Fitting a nanobody to a winged helix-turn-helix regulator

How can a binder cover a surface where acidic, basic and greasy side chains lie close together? Covering a charge costs it water, and a group that suits one neighbour may repel the next. This is the problem posed to a 124-residue nanobody by a site on its target, a bacterial winged helix-turn-helix transcriptional regulator.

Target sequence: MAEASTTWTFLTNHSHVLYSIWKSPDIRVREIGALVGITERTVLNIIRELTDAGFIQVTKNGRENQYSVTADVQLRHPLEEHRSVTDLLEMLSKRDDDVTS

Starting nanobody: EVQLVESGGGVVQPGGSLRLSCAASGFTLSDYTMYWYRQAAGIERELIAAIVRDFYNVYVDSVKGRFTISRDNSENTMYLQMNSLRAEDTGLYYCARDDRRGDSYSDQDADLSWGQGTLVTVSS

A model of the two together, with the target as the first chain:
């Protein structure tokens, strides 16, 4: 965890958590923690921040959470605000032009 | 009934290779996130590799480039190919299934189904 991830990345952990939820709306916190390389406590804090800011909503299905992502809103930083959350998520998705062979 | 049976452990020299297997029964392995954990003597189990849904395979830094996690859906079996083994790789290796159903918050070992473990000893 701390020792393993000493290099920086272009996108923040918020972006990584958001993408994980968008791709798998019933994803577990443990799974997100493994994918992103952060603690489950940190995942939970990020989920709360994203929820409070209106980027995700939690819907209960029994004891399990289901998530939905509000993607048609602007990114938050003035340098990014001309682009949407949808733009970010699509950038992280695999391009279809790589499957033609 | 859900069962996970690890095999393939043994004694090997430093630099050697082993392939661990995790045979699953009672469920379809490809429907679940699967993990490999390692436990050295006197230490808590640590995650070393995972197959997370349809994302990608995860490895801790200490095993990256040396270990490869995979699965064979026709055999309902997960594997851990371990190359370039070192003395610090010695320990009990467990496979685990993420049960998906349980509490909606992080609940440590209560949300995992475990195998019995297989011993790997790396000694010169």
């Amino acid at each position: 965890m701390a020792e393993a991830s000493t290099t920086w990345t272009f996108l923040t952990n918020h972006s990584h958590v958001l993408y994980s939820i968008w791709k798998s709306p019933d994803i577990r916190v443990r799974e997100i923690g493994a994918l992103v390389g952060i603690t489950e406590r940190t995942v939970l804090n990020i989920i709360r921040e994203l929820t409070d800011a209106g980027f995700i909503q939690v819907t209960k299905n029994g004891r399990e959470n289901q998530y939905s992502v509000t993607a048609d809103v602007q990114l938050r930083h003035p340098l990014e605000e001309h682009r949407s959350v949808t733009d970010l998520l699509e950038m992280l998705s695999k391009r279809d032009d790589d499957v033609t062979s | 009934e859900v069962q996970l049976v690890e095999s393939g452990g043994g004694v090997v020299q430093p630099g050697g290779s082993l392939r661990l297997s995790c045979a699953a029964s009672g469920f379809t392995l490809s429907d679940y996130t699967m993990y490999w954990y390692r436990q050295a003597a006197g230490i808590e189990r640590e995650l070393i590799a995972a197959i997370v849904r349809d994302f990608y395979n995860v490895y801790v830094d200490s095993v990256k480039g040396r270990f490869t996690i995979s699965r064979d859906n026709s055999e309902n079996t997960m594997y851990l190919q371990m190359n370039s083994l070192r003395a610090e790789d010695t320990g009990l290796y467990y496979c685990a299934r993420d049960d998906r159903r349980g509490d909606s918050y992080s609940d440590q070992d209560a949300d995992l189904s475990w195998g019995q473990g297989t011993l790997v000893t790396v000694s010169s």

Every structure and binding change here is a computed prediction rather than a measurement. Numbering is sequential along each chain and follows no antibody scheme. Residues belong to the nanobody unless marked as the target's, and CDR1, CDR2 and CDR3 are its binding loops. Each mutant is made from, and compared with, the best design so far, called the incumbent.

Q: Does R53E, in CDR2, leave the nanobody's affinity intact?

A: No, predicted affinity drops sharply, and the starting design remains the incumbent. R53 forms salt bridges with target D26 and E31 and hydrogen bonds to the backbone of the former. The mutant cannot be placed reliably on the target, plausibly because glutamate brings negative charge to an already acidic spot.

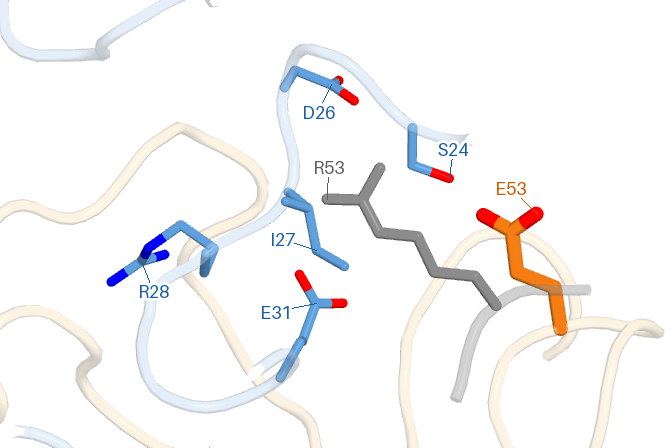
R53E laid onto the earlier pose, with the old side chain gray, the new one orange, and target S24, D26, I27, R28 and E31 blue. In every panel, a dashed line is a polar contact in that particular model; a bond that most other predictions lack is treated as absent in the text.

Q: Will F55Y, in CDR2, let the nanobody engage the target more strongly?

A: Yes, it is predicted to bind more strongly, and it becomes the incumbent. F55 lies against target Y19, S20, K23, S24, I27 and L35. Tyrosine still meets target K23 and L35 and adds hydrogen bonds to target S24 and the S20 backbone. Its hydroxyl probably suits the polar rim of this patch.

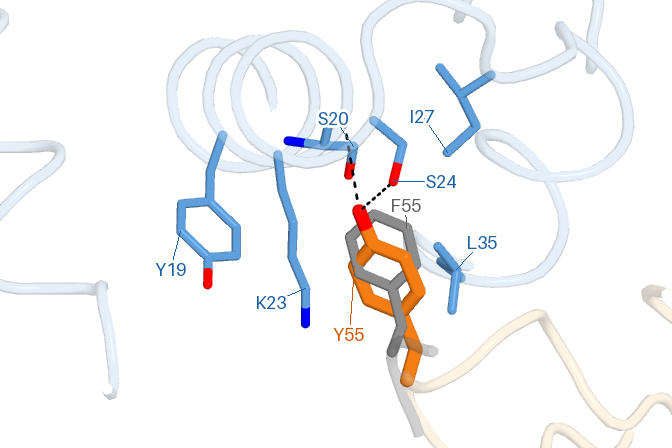
F55Y among target Y19, S20, K23, S24, I27 and L35.

Q: Where does Q108R, in CDR3, stand relative to the incumbent?

A: Level in predicted binding, so it is not kept. Glutamine only grazes target R30, and arginine only grazes target R30 and E40. Neither seems engaged enough for its charge to matter.

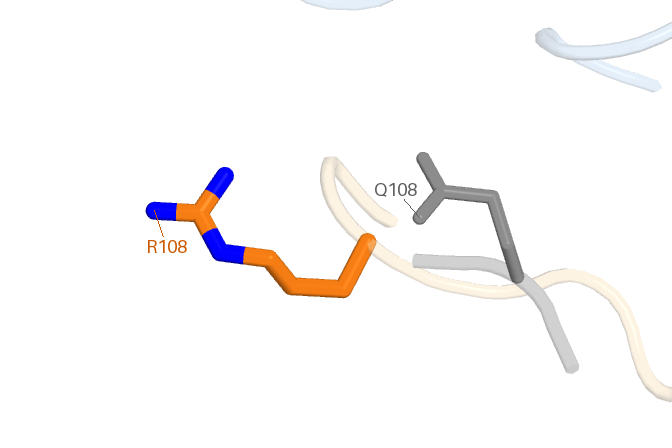
Q108R with the old binder laid onto the new pose and no target residue near enough to draw.

Q: What happens to binding with V58I, in CDR2?

A: It is predicted to fall a long way. V58 rests against target A34 and L35, whereas the mutant has no dependable pose. Isoleucine adds just one carbon, which suggests a snug fit with little room to spare.

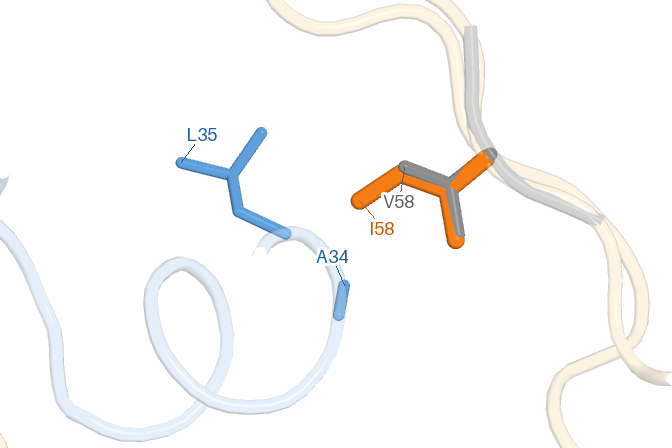
V58I laid onto the earlier pose beside target A34 and L35.

Q: Does Y55Q, in CDR2, leave affinity intact?

A: No, modelled affinity drops. Glutamine merely brushes target K23, giving up the tyrosine's packing and hydrogen bonds, and Y56 loses its bond to the target L35 backbone. New contacts, of L47 with target A34 and D103 with target R63, do not make up the difference. Polarity without a ring appears insufficient here.

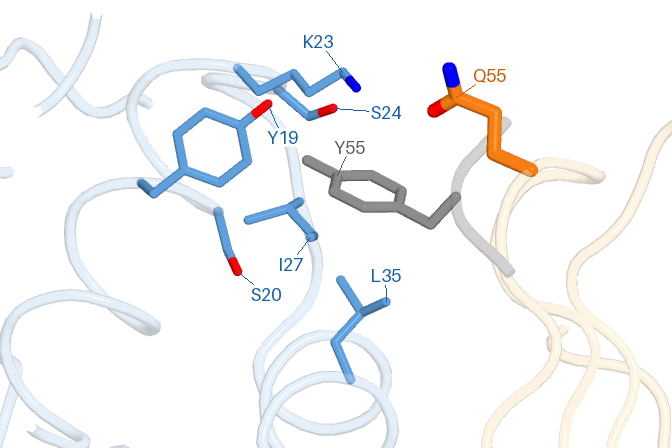
Y55Q with target Y19, S20, K23, S24, I27 and L35.

Q: Will T33Y, in CDR1, let the nanobody engage more strongly?

A: No, far less strongly, by prediction. T33 sits against target E31 and hydrogen bonds to it. Tyrosine also offers a hydroxyl, but at the end of a long, rigid ring that probably does not fit. No trustworthy pose emerges to confirm this.

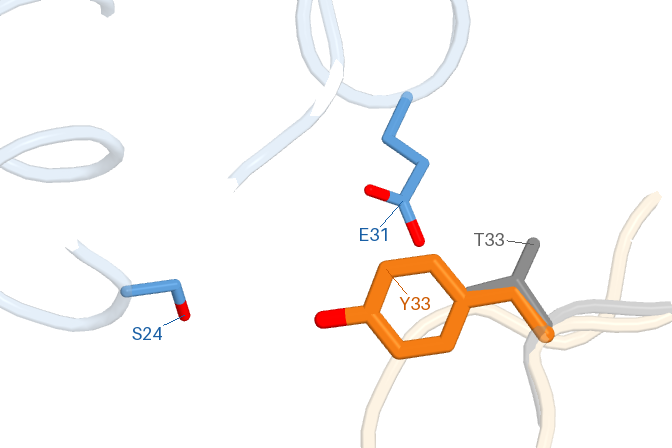
T33Y laid onto the earlier pose near target S24 and E31.

Q: Where does D111Y, in CDR3, stand against the incumbent?

A: About level in computed binding, and the incumbent stays. A faint contact with target R30 gives way to a faint one with target R63, while Y105 settles against target E40. Position 111 seems peripheral enough to accept a very different side chain.

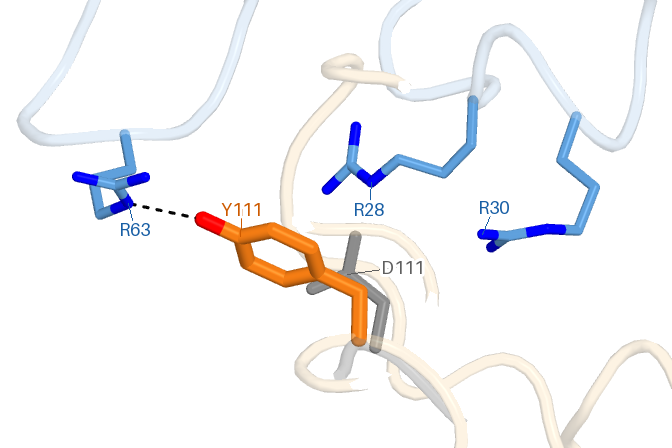
D111Y with target R28, R30 and R63.

Q: What happens to binding with V52L, in CDR2?

A: It is expected to go down steeply. Leucine meets target E31 and L35 just as valine does, but its neighbours suffer. R53 loses its packing against target E31 and its bond to the target D26 backbone, and Y56 loses its bond to the target L35 backbone. The larger side chain may push the loop out of position.

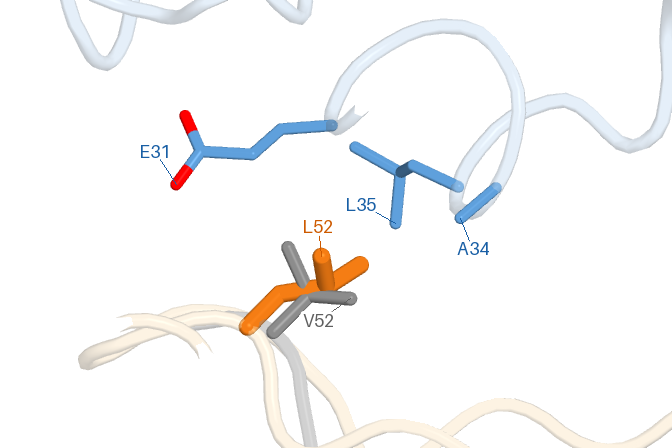
V52L beside target E31, A34 and L35.

Q: Does D111E, in CDR3, leave affinity intact?

A: Yes, predicted affinity is about the same, and the replacement is not carried forward. Aspartate hardly reaches target R30, and glutamate finds no lasting partner. As with tyrosine, little seems to depend on this position.

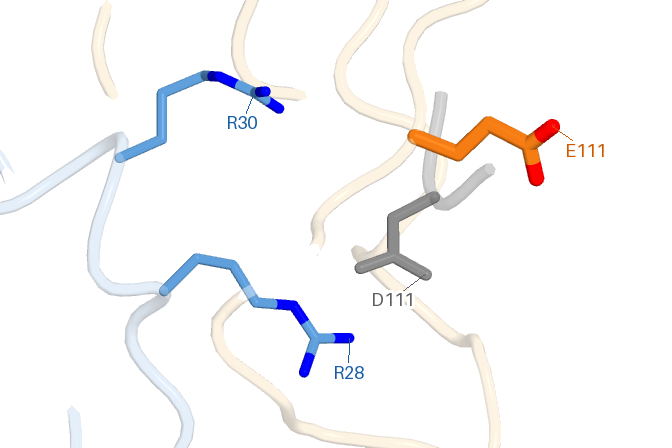
D111E with target R28 and R30.

Q: Will Y35K, in CDR1, make the nanobody engage more strongly?

A: No, modelled binding is far weaker, and the mutant's placement is uncertain. Y35 lies against target R30, and aromatic rings are good partners for arginine's flat, charged head. Lysine removes the ring and may add repulsion as well.

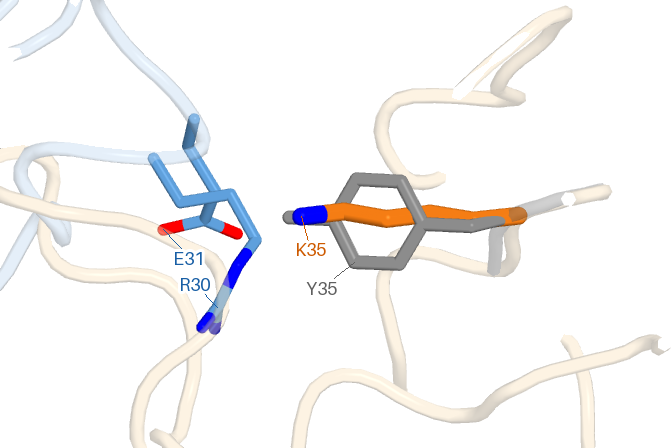
Y35K laid onto the earlier pose near target R30 and E31.

Q: Where does D54N, in CDR2, stand relative to the incumbent?

A: Far behind in predicted binding. In this incumbent D54 forms a salt bridge with target K23, which asparagine only skims. R53 also loses its bond to the target D26 backbone and its packing against target E31. Because the shape hardly changes, the missing charge is the likely cause.

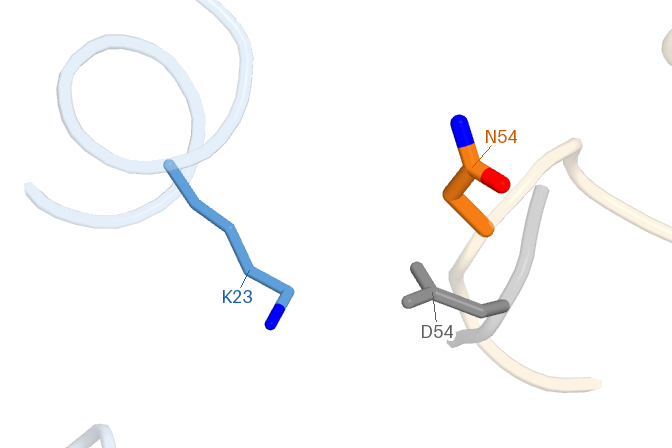
D54N beside target K23.

Q: What happens to binding with V58M, in CDR2?

A: It is computed to fall heavily. Valine touches both target A34 and L35, while methionine keeps only the alanine. Together with V58I, this suggests that being greasy is not enough and that the side chain must also be compact.

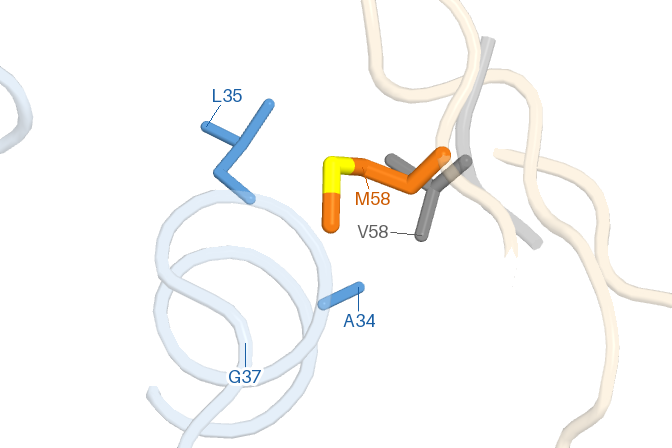
V58M with target A34, L35 and G37.

Q: Does Y105L, in CDR3, leave affinity intact?

A: Predicted affinity actually increases, and the incumbent now carries F55Y/Y105L. Tyrosine rests on target V29, whereas leucine lies along a target helix at E40, R41 and L44. D103 also gains a backbone-to-backbone hydrogen bond with target R63. Leucine plausibly suits target L44 and the hydrocarbon stems of its charged neighbours.

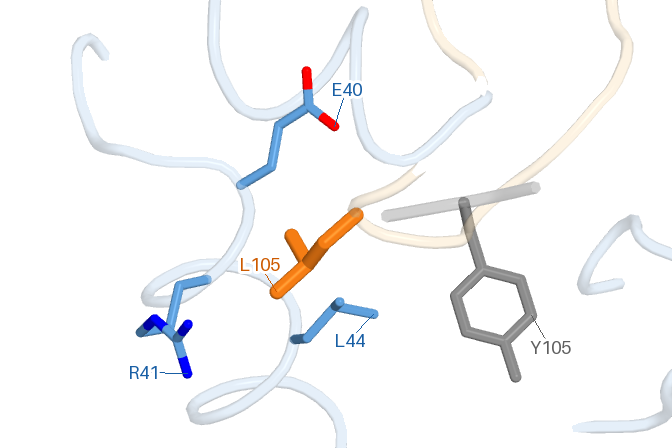
Y105L with the old binder laid onto the new pose, beside target E40, R41 and L44.

Q: Will Y56L, in CDR2, let the nanobody engage more strongly?

A: No, it is predicted to bind far less strongly. Leucine still touches target L35 but cannot make the tyrosine's hydrogen bond to that residue's backbone. Y55 trades packing against target I27 for S24 and loses its bond to the target S20 backbone, while R53 stops packing against target D26. Y56 may therefore help seat the whole loop.

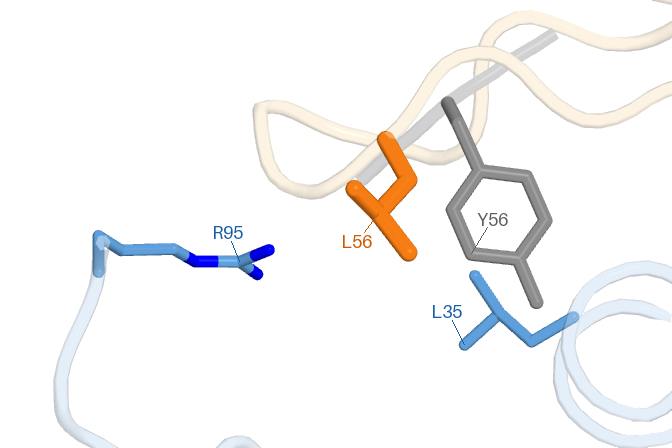
Y56L with target L35 and R95.

Q: Where does Y35Q, in CDR1, stand against the incumbent?

A: Far behind in modelled binding. Glutamine gives up the ring's contact with target R30 and finds no stable substitute. The nanobody shifts, so that V52 and Y55 leave target L35 and R53 approaches the like charge of target R28. Since a neutral replacement fares badly too, losing the ring probably matters beyond any repulsion in Y35K.

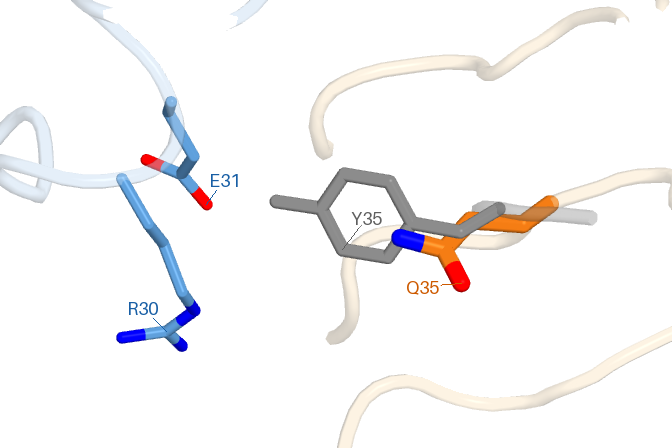
Y35Q near target R30 and E31.

Q: What happens to binding with D103Y, in CDR3?

A: It is predicted to go down. D103 forms a salt bridge with target R28 and hydrogen bonds to the backbones of target V29, N65 and R63. Tyrosine only brushes target D26 and N65. R101 is no longer near the like charge of target R63, but that relief apparently cannot replace a small, well-connected acid.

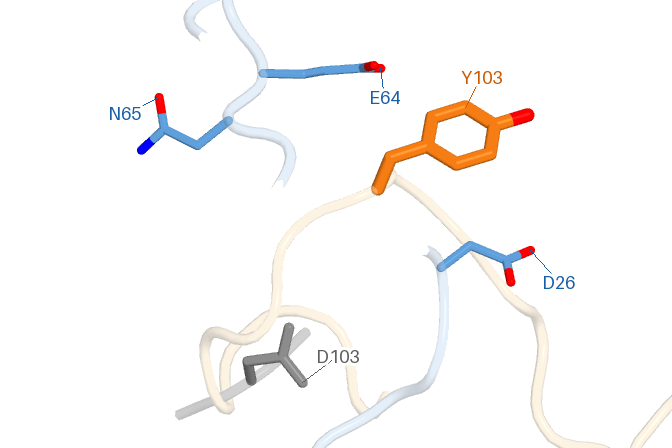
D103Y with the old binder laid onto the new pose, near target D26, E64 and N65.

Q: Does R53S, in CDR2, leave affinity intact?

A: No, computed affinity drops greatly. Serine holds no steady contact, so the salt bridges to target D26 and E31 are gone. The nanobody moves, and although Y35 gains hydrogen bonds to target R30 and E31, T33 lets go of target E31 and V52 of target L35. Removing the arginine seems costly even without reversing its charge.

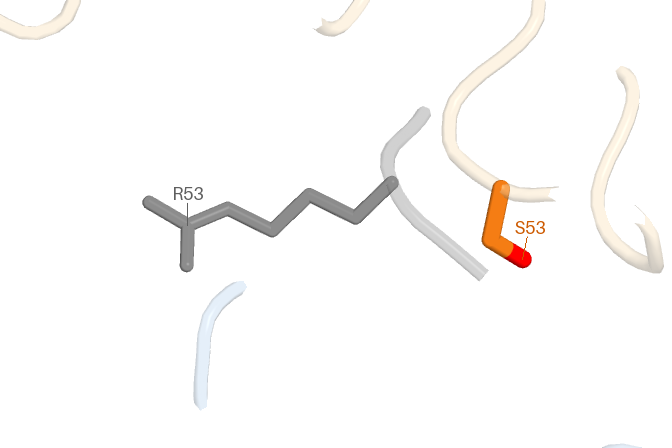
R53S with the old binder laid onto the new pose and no target residue close enough to show.

Q: Will V52L, now made in the F55Y/Y105L incumbent, let it engage more strongly?

A: No, predicted binding is again far weaker. Leucine keeps valine's contacts with target E31 and L35, but R53 stops packing against target D26 and E31. In both backgrounds, the extra bulk appears to unsettle the arginine next door.

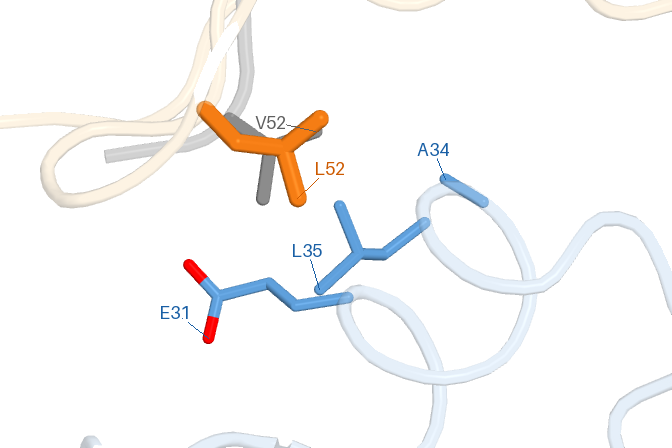
V52L with target E31, A34 and L35.

Q: Where does R53W, in CDR2, stand relative to the incumbent?

A: Far behind in predicted binding, with no reliable pose. Tryptophan is large, but it cannot reproduce arginine's salt bridges to target D26 and E31. Taken with glutamate and serine, it suggests that this spot needs positive charge on a long side chain.

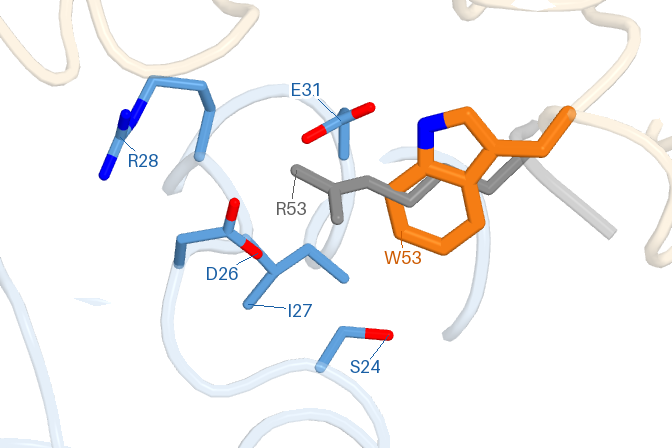
R53W laid onto the earlier pose among target S24, D26, I27, R28 and E31.

The best design overall is F55Y/Y105L. It is predicted to bind far better than the starting nanobody, and its interface is modelled with confidence.

Final sequence: EVQLVESGGGVVQPGGSLRLSCAASGFTLSDYTMYWYRQAAGIERELIAAIVRDYYNVYVDSVKGRFTISRDNSENTMYLQMNSLRAEDTGLYYCARDDRRGDSLSDQDADLSWGQGTLVTVSS

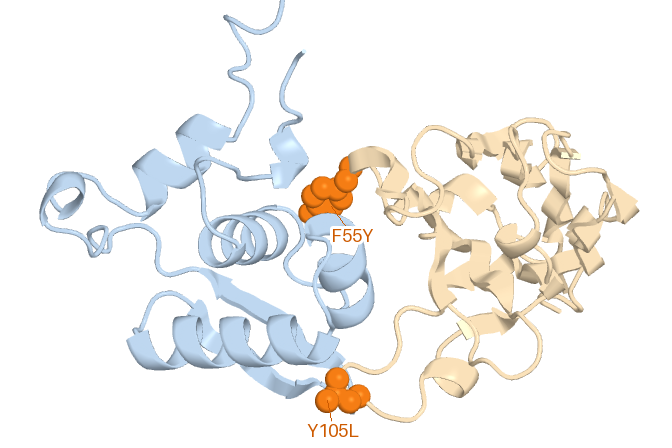
The final complex, with the target pale blue, the nanobody pale orange and the F55Y/Y105L side chains as orange spheres.

The predictions favor a binder anchored by CDR2, with arginine at 53 spanning target D26 and E31. They favor tyrosines at 55 and 56, whose rings cover target L35 while their hydroxyls can reach the target backbone, and compact valines at 52 and 58. Aspartate is preferred to asparagine at 54, although its salt bridge to target K23 does not appear in the final model.

In CDR1, they favor a small hydrogen-bonding threonine at 33 for target E31 and an aromatic ring at 35 for target R30. In CDR3, they favor aspartate at 103 for target R28 and the nearby backbone, and leucine at 105 against the helix bearing target L44. Positions 108 and 111 are indifferent to the replacements tried, though these precede Y105L, and in the final model the two residues bond to target E40 and R63 respectively.

What the predictions disfavor is added bulk at 33, 52 or 58, loss of charge at 53, 54 or 103, and loss of the ring at 35, 55 or 56. Near target A34 and L35, even one extra carbon can cost a great deal of predicted affinity.